Designing a minibinder against a Giovannonibacteria protein

The surface this binder covers is made of a β-strand edge, the helices on either side of it and some nearby loops. It belongs to the target, an ATPase/histidine kinase/DNA gyrase B/HSP90 domain protein from Candidatus Giovannonibacteria, of which the sequence here may be a single domain. All structures and binding outcomes below are computed predictions, not measurements.

Target sequence: MKKILIIDDDRDFSRLLIGLLSKKYKIFAAYDGEEGLLKTNEIKPDLIILDLKMPKMNGIEFLKKIQTGNQTGELPIPILIVSNLDDTEKISEGIALGVRGYIIKSEENFLTIEQDIDRILL

Starting binder, 64 residues: MSREELLRFFLNLVERYLEPRGLSLPDVEKLVRDGNTMTIVVGDYVFIYDFEKKSLLIERRPRQ

The two are predicted to dock like this:
């Protein structure tokens, strides 16, 4: 069973995704970027779902720390950004760092999010 | 954002992904629009943008 780590300080969002995805995937959660780094190393997830705005260490800072060695544009694990559309510069920066996609947080998108994850993992 | 602004944003994201991989928009092999979805193919990469959901997926597929 493929493993997904959700890194998002919004606990309600994480609970929603766990409810939607747990029948098909093993889901883990971290609630800030520092916890995300520790759990990435411990769990070695097959996919990370990443929010860009988080306390302590934001999503862009997380991406920069998880890069393989000092290679730009290379990520060791597929990462999907899920965030609000109000920070297009951070979204663009995440794409340049090699994330596999971007989804706006909305009820409509959550109805199809498993399909989007399947396209990356299966 | 207007559809034109979303398209410009989508194309910028495609370029930002391709640049460190030695590819660019002139290397596009296929561009298809189907309803609210636009698909761009460059090398092994497929970019799928949904204008209604405002979502982008980047896939890597073996060539057909």
């Amino acid at each position: 069973m493929k493993k997904i780590l959700i890194i998002d300080d919004d606990r309600d969002f994480s609970r929603l995704l766990i409810g939607l995805l747990s029948k098909k995937y093993k889901i883990f959660a971290a609630y800030d970027g520092e916890e995300g780094l520790l759990k990435t190393n411990e769990i070695k997830p097959d996919l990370i779902i990443l929010d860009l705005k988080m306390p302590k260490m934001n999503g862009i800072e997380f991406l920069k720390k998880i890069q393989t060695g000092n290679q730009t544009g290379e990520l060791p694990i597929p990462i999907l950004i899920v965030s609000n559309l109000d920070d297009t510069e951070k979204i663009s920066e995440g794409i340049a760092l090699g994330v596999r996609g971007y989804i706006i947080k909305s009820e409509e998108n959550f109805l199809t999010i498993e399909q989007d994850i399947d396209r990356i993992l299966l | 954002m207007s559809r034109e602004e979303l398209l410009r944003f989508f194309l910028n994201l495609v370029e930002r992904y391709l640049e460190p991989r030695g590819l660019s928009l002139p290397d596009v092999e296929k561009l298809v629009r189907d309803g609210n979805t636009m698909t761009i193919v460059v090398g092994d990469y497929v970019f799928i943008y949904d204008f209604e959901k405002k979502s982008l997926l980047i896939e890597r597929r073996p060539r057909q």

The binder's fourth strand pairs with the target's strand through backbone hydrogen bonds at R100 and Y102, while its first helix lies along target T88 to A96. Each variant is built on the working design, the best so far, and compared with it. Substitutions are all in the binder and carry forward only when the variant ranks better.

1. What does L13N do? Binder L13, in the first helix, rests against target I91, S92 and I95. Result: The variant ranks far better and becomes the working design. N13 gives up I91, stays against S92 and I95, and hydrogen-bonds to S92, while binder R16 trades its own hydrogen bond to S92 for simple contact. A small amide probably suits a spot beside a serine hydroxyl better than a purely hydrocarbon side chain does.

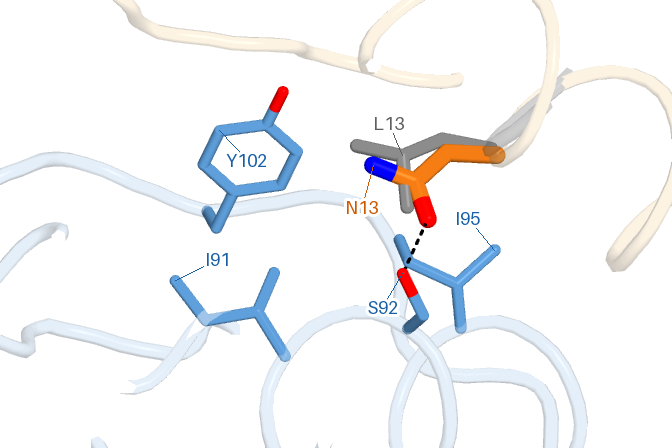
L13N near target I91, S92, I95 and Y102, with the old side chain in gray, the new one in orange and the target's residues in blue. Here and below, any dashes link polar atoms that lie close in one sampled model; the text goes by what most predictions agree on, which may be fewer bonds.

2. How do L6I, Y45W, K53R and I58R fare together? Binder L6 grazes target L85, and Y45 has no consistent partner. Binder K53 meets target N109 and forms a salt bridge with D116, while I58 lies against target R100 and pairs with its backbone. Result: The variant ranks far worse, and no reliable complex is predicted. Placing an arginine beside target R100 could cause repulsion, but any of the four changes may contribute.

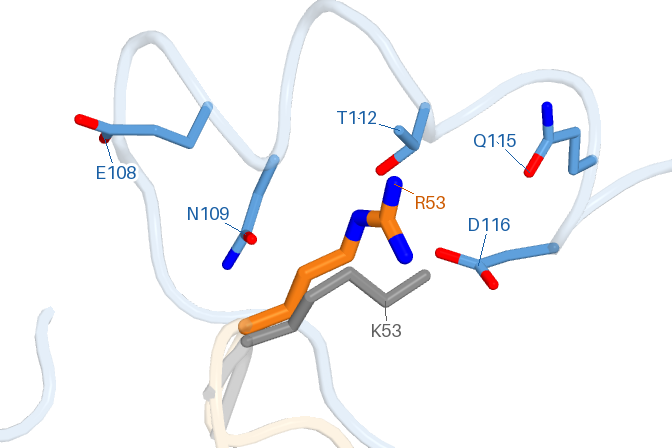
K53R near target N109, T112 and D116, with the variant laid onto the earlier design's pose.

3. What happens with K53N alone? The binder's loop lysine touches target N109, bonds to it through the backbone and pairs its charge with target D116. Result: Binding is predicted to be weaker. N53 keeps the backbone bond and hydrogen-bonds to target T112, but the salt bridge disappears, as does binder L57's contact with D116. A short, neutral side chain seems a poor replacement for a long, positive one facing an aspartate.

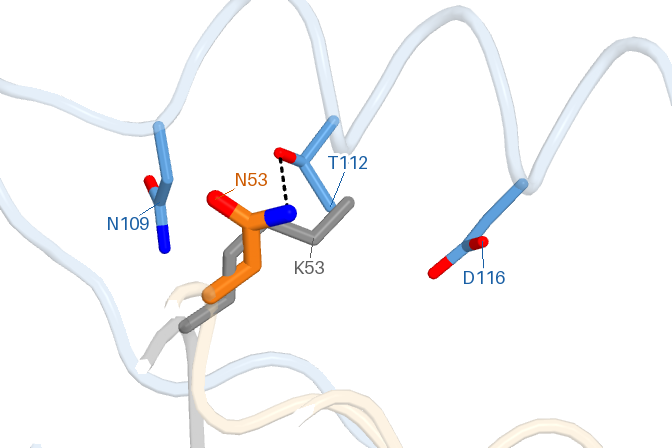
K53N near target N109, T112 and D116.

4. What about F10L with L56F? Binder F10 only brushes target Y102, whereas L56 sits against that tyrosine and hydrogen-bonds to its backbone. Result: This pair ranks worse. F56 keeps those interactions and also reaches target I95, but L10 has no lasting contact and binder M1 leaves target L85. The larger ring may crowd the site, though this variant cannot separate the two substitutions.

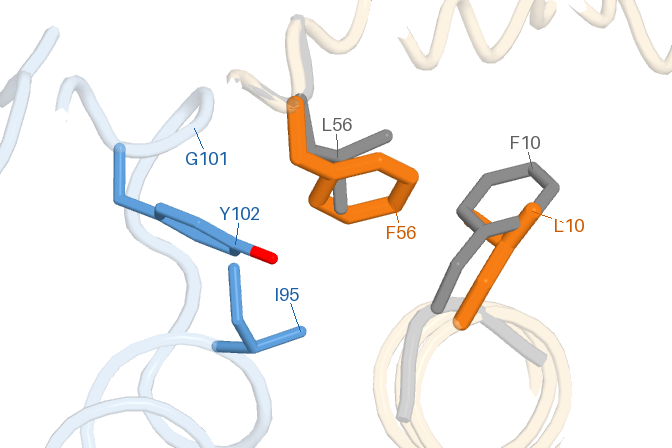
L56F and F10L near target I95, G101 and Y102.

5. How does the binder respond to N13H, I48N, S55G and L56K? Binder N13 hydrogen-bonds to target S92, I48 skims target R119, S55 touches target I103, and L56 pairs with target Y102. Result: It ranks far worse, with no dependable placement on the target. Glycine may loosen the pairing strand, lysine brings charge to a largely nonpolar spot, and histidine may not reproduce the bond to S92. The individual effects are unknown.

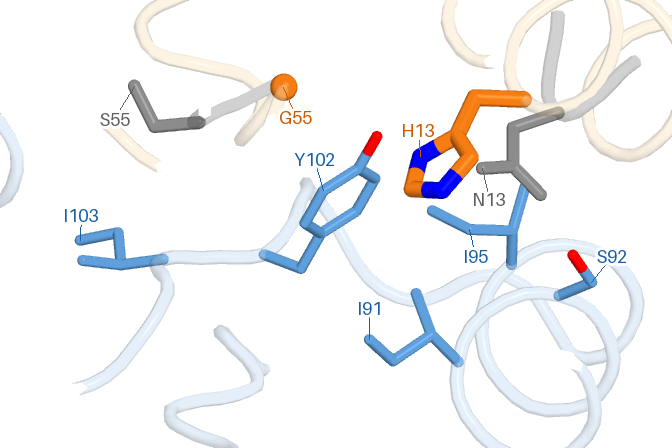
N13H and S55G near target S92, I95, Y102 and I103, with the variant laid onto the earlier design's pose.

6. What does L56V change? Binder L56 meets target Y102 with both backbone and side chain. Result: Predicted binding is much weaker. V56 retains both interactions, and only binder K53's close contact with target N109 is lost, so the contacts do not explain the size of the drop. Valine, which is shorter and branches next to the backbone, may fill the space less well.

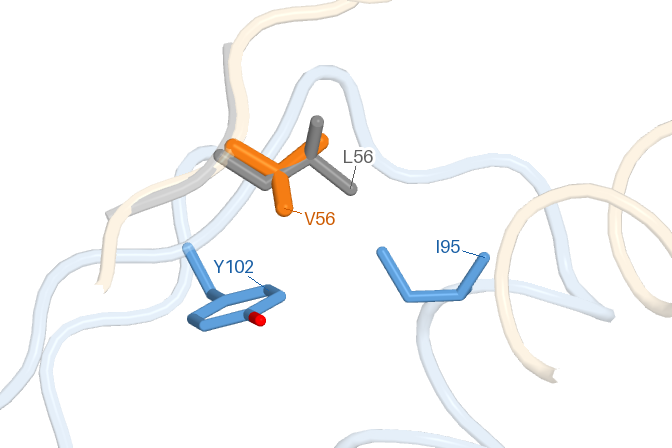
L56V near target I95 and Y102.

7. What comes of I58R with R60N? Binder I58 lies along target R100 and bonds to its backbone, and binder R60 just reaches target E74. Result: The variant ranks far worse and yields no trustworthy complex. Both variants carrying I58R have now fared this way, which fits a charge clash with target R100, although neither tests it alone.

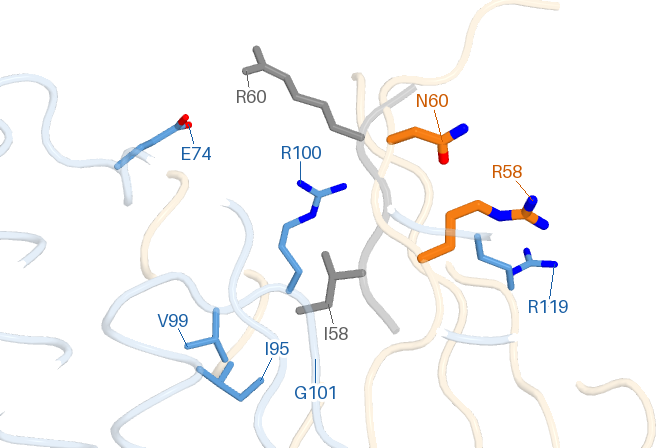
I58R and R60N near target E74, I95, R100 and R119, with the variant laid onto the earlier design's pose.

8. How do F9S and L56I perform? Binder F9 nestles against target T88, I91 and Y102, and L56 also leans on that tyrosine. Result: The ranking is far worse, and the binder's position is uncertain. Serine cannot cover the surface that a phenyl ring does, and isoleucine shares valine's branching near the backbone. Either change could be responsible.

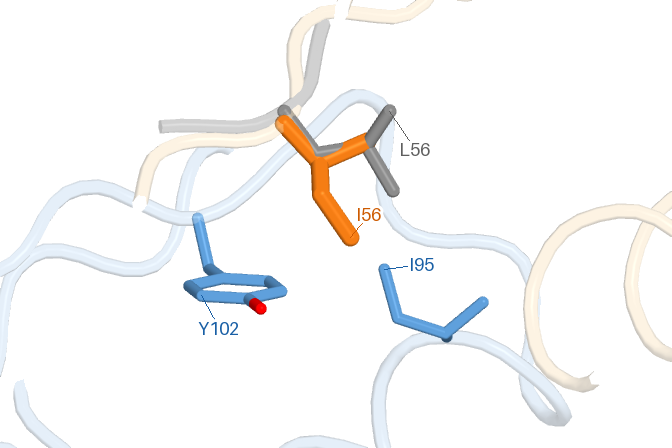
L56I near target I95 and Y102.

9. What follows from F10Y, L56I, L57V and I58V? Binder F10 is in light contact with target Y102. Along the binder's strand, L56 pairs with target Y102, L57 touches target D116 and R119, and I58 pairs with target R100. Result: This set ranks far worse, without a credible bound arrangement. Reshaping three consecutive side chains may spoil the strand's fit, and the outcome again agrees with a poor tolerance for β-branching at position 56.

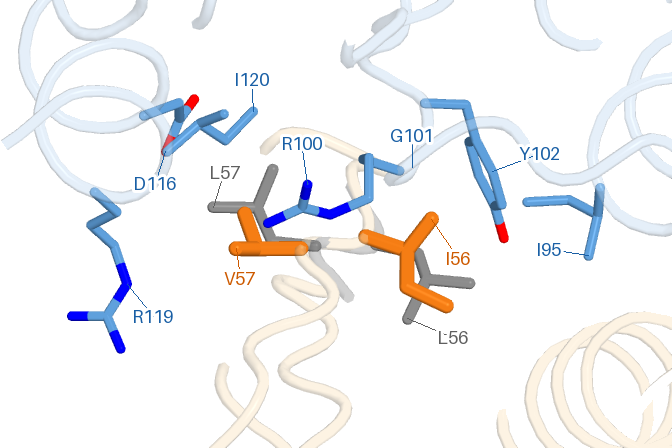
L57V and L56I near target I95, Y102, D116 and R119, with the variant laid onto the earlier design's pose.

10. What do N12H and L57F do together? Binder N12 now only grazes target S92, while L57 rests on target D116 and R119. Result: The variant is predicted to bind more tightly, and both substitutions enter the working design. F57 gives up R119, keeps D116 and reaches target L80 and I103, and binder I58 gains contact with target I95. H12 remains peripheral. A ring covering more hydrophobic surface is a plausible explanation, though neither substitution is tested separately.

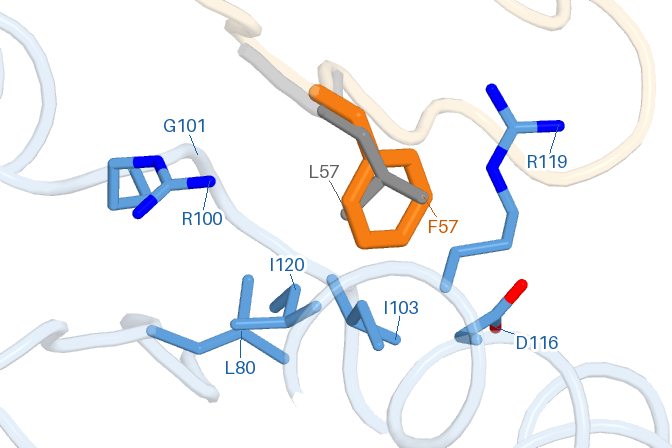
L57F near target L80, I103, D116 and R119.

11. What is the effect of Y49P with K53R? Binder Y49 brushes target Y102. In this design, binder K53 hydrogen-bonds to target N109 and T112 and forms a salt bridge with D116. Result: The ranking is about the same, so neither is kept. R53 reproduces the lysine's interactions, as a similarly long cation might. P49 has no stable partner, binder F10 and N13 gain contacts with target Y102, and binder K54 leaves target L85.

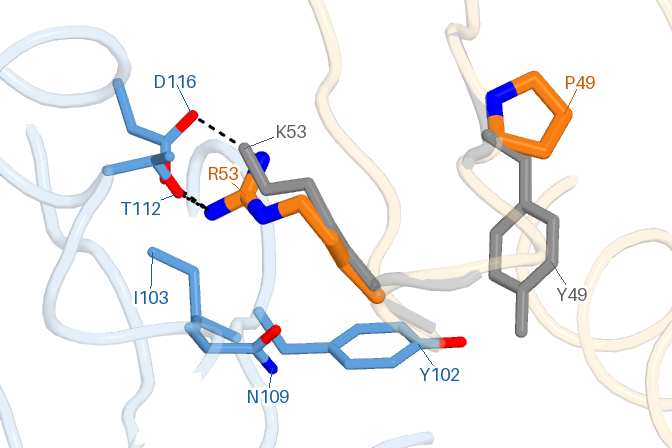
K53R and Y49P near target Y102, N109, T112 and D116.

12. How does L56F fare by itself? The binder's leucine still lies against target Y102 and bonds to its backbone. Result: The variant is predicted to bind more weakly. F56 again holds Y102 and adds target I95, while neighboring binder S55 loses target I103. The ring may be bulky enough to nudge the strand, which could also account for variant 4. An extra contact need not mean a better fit.

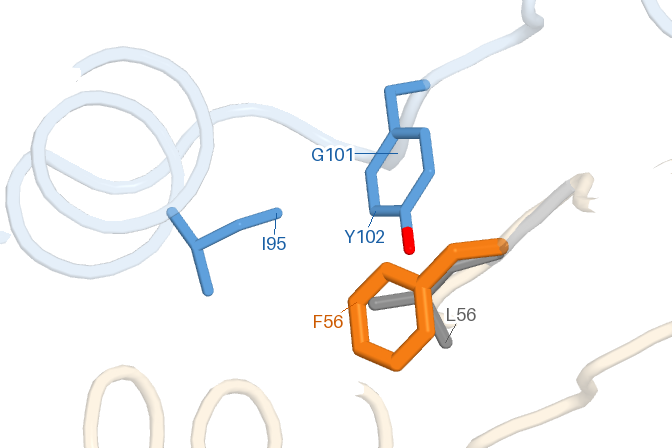
L56F near target I95, G101 and Y102.

13. What about E15R, V46S, K53R and L56M? Binder E15 and V46 make no regular contact with the target. Binder K53 engages target N109, T112 and D116, and L56 engages target Y102. Result: Predicted binding is essentially unchanged, and the working design stays. R53 and M56 preserve their predecessors' contacts, and R15 and S46 remain off the interface. Binder R60 gains a salt bridge with target E74, while S55 loses target I103. Flexible methionine may adapt to the space leucine fills.

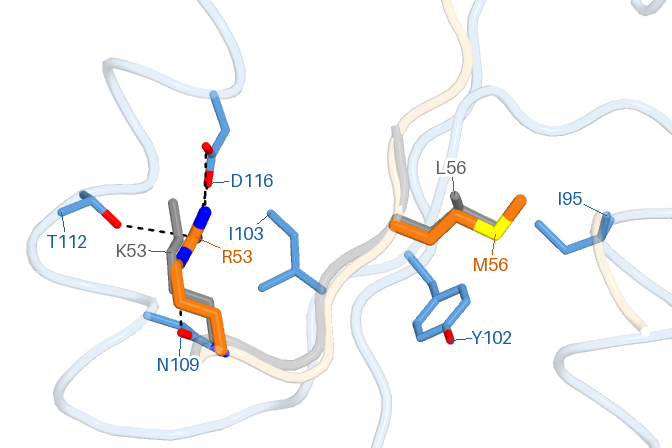
K53R and L56M near target Y102, N109, T112 and D116.

14. What does P20I do? Binder P20, in the loop after the first helix, lightly touches target T72 and A96. Result: It ranks far worse. I20 makes fuller contact with both residues, but binder Y17 loses target G98. Proline restricts the backbone, so its role may be to shape this loop, a job that added hydrophobic contact would not replace.

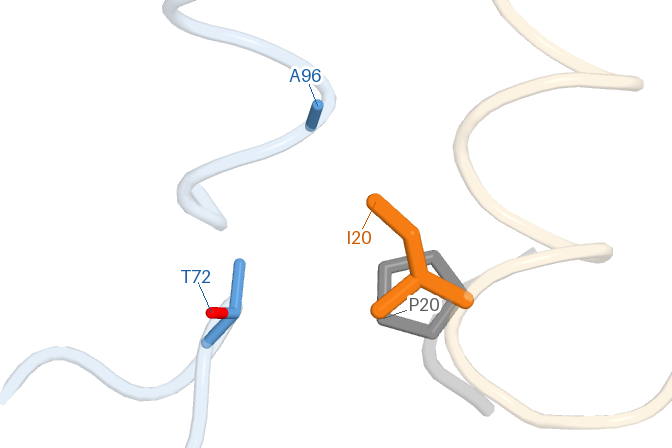
P20I near target T72 and A96.

15. What happens with S55A? Binder S55, on the pairing strand, sits against target I103. Result: The variant ranks about level and is not adopted. A55 touches the same isoleucine, which suggests that the serine hydroxyl contributes little here.

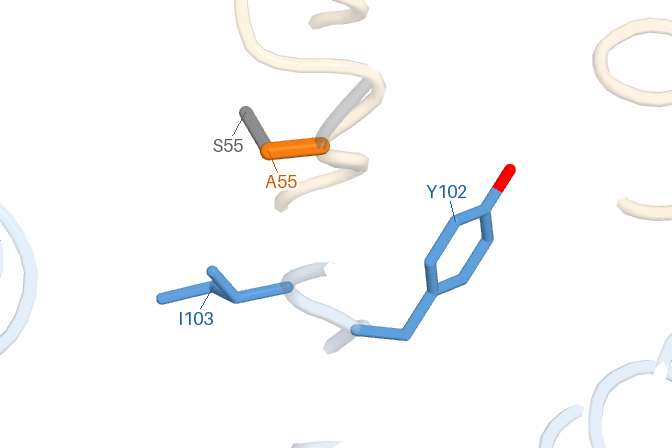
S55A near target Y102 and I103.

16. How do P26R, V41E, K53R and S55A combine? Binder P26 and V41 have no persistent target contacts. Binder K53 reaches target N109, T112 and D116, and S55 touches target I103. Result: The combination ranks better, and all four join the working design. R53 keeps the salt bridge and adds a hydrogen bond to N109, A55 stays against I103, and binder E52 comes near the like-charged target E108. The added bond may help, but K53R and S55A brought no gain in earlier variants. R26 and E41 stay off the interface and could act through the binder's fold, so the credit is unresolved.

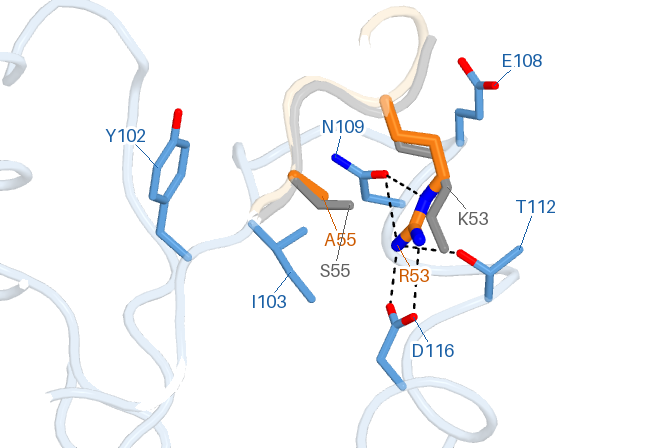
K53R and S55A near target I103, N109, T112 and D116.

17. What results from M1S, L6F, R21F and Y49M? Binder M1 lies against target L85, which L6 skims. Binder R21 hydrogen-bonds to the backbone of target G73, and Y49 grazes target Y102. Result: Binding is predicted to be much weaker. S1 and M49 have no settled contacts, F6 only brushes target Y102, and F21, unable to make arginine's hydrogen bond, only brushes target T72. Binder L56 gains target I95, but F9 loses target L85 and I58 no longer lies snugly against target I95 or R100. The cost may be spread across these losses.

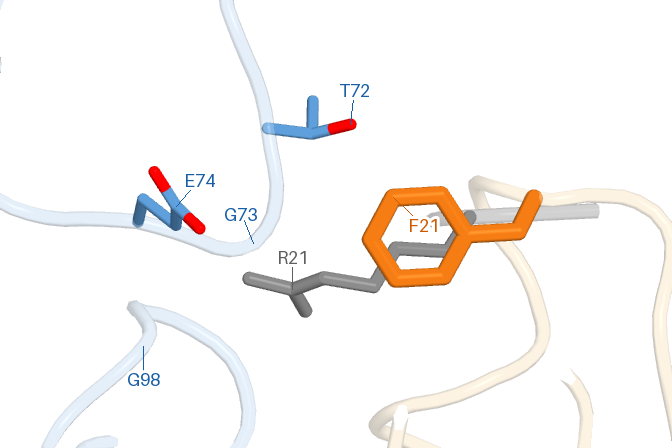
R21F near target T72, G73 and E74.

18. How do M1L, N13H, R16A and R53E fare? Binder M1 touches target L85, N13 hydrogen-bonds to target S92, and R16 lies across target S92 and A96. Binder R53 bonds to target N109, T112 and D116. Result: The variant ranks far worse, and no convincing complex emerges. Glutamate would face D116 with a like charge, while the helix loses both its asparagine and a long contacting side chain. No one substitution can be singled out.

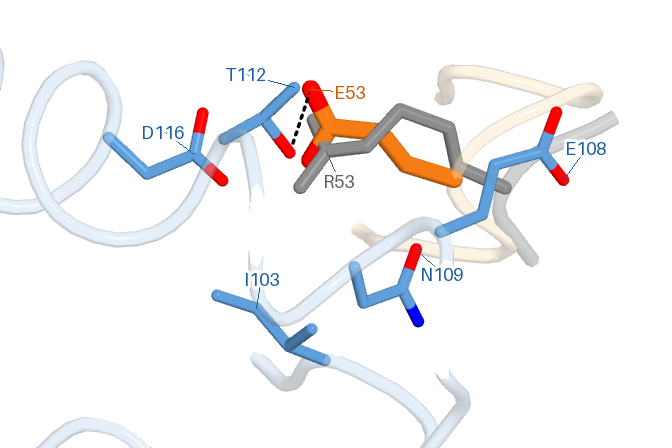
R53E near target E108, N109, T112 and D116, with the variant laid onto the earlier design's pose.

The best design overall is variant 16, which carries N12H, L13N, P26R, V41E, K53R, S55A and L57F. It ranks far better than the start, and its interface is predicted with confidence.

Final binder: MSREELLRFFLHNVERYLEPRGLSLRDVEKLVRDGNTMTIEVGDYVFIYDFERKALFIERRPRQ

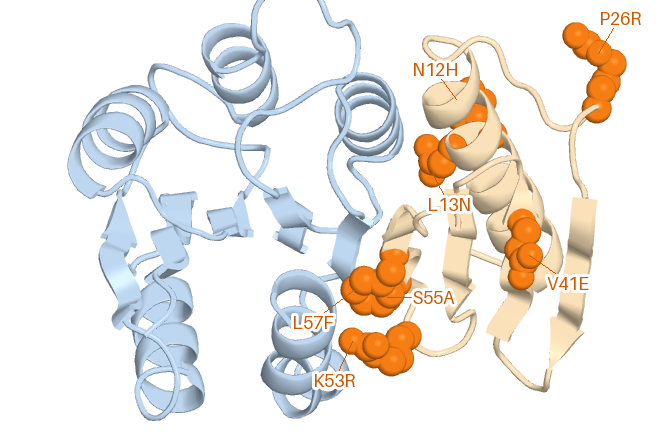
The final complex, with the target in pale blue, the binder in pale orange and side chains that differ from the start as orange spheres.

Against this target, the predictions favor a binder strand whose positions 56 and 58 pair with the backbone of target Y102 and R100. Position 56 does best with leucine and appears to tolerate methionine, while phenylalanine and especially valine rank worse. The best design has a small residue at 55 against target I103, a phenyl ring at 57 reaching target L80 and I103, and isoleucine at 58 against target I95 and R100. At 53, the predictions favor lysine or arginine, facing target D116 and within reach of N109 and T112.

On the binder's helix, the clearest predicted gain comes from asparagine at 13, hydrogen-bonded to target S92. Nearby, binder F9 covers target L85, T88, I91 and Y102, and binder R16 and Y17 cover the stretch from target S92 to G98. In the following loop, the predictions favor proline over isoleucine at 20, and binder R21 bonds to the backbone of target G73.

The clearest changes to avoid are those that rank worse alone: L56V, L56F, P20I and K53N. The predictions also caution against arginine at 58, glutamate at 53, histidine at 13, isoleucine or lysine at 56, and losing F9 or R21, though these are seen only alongside other substitutions.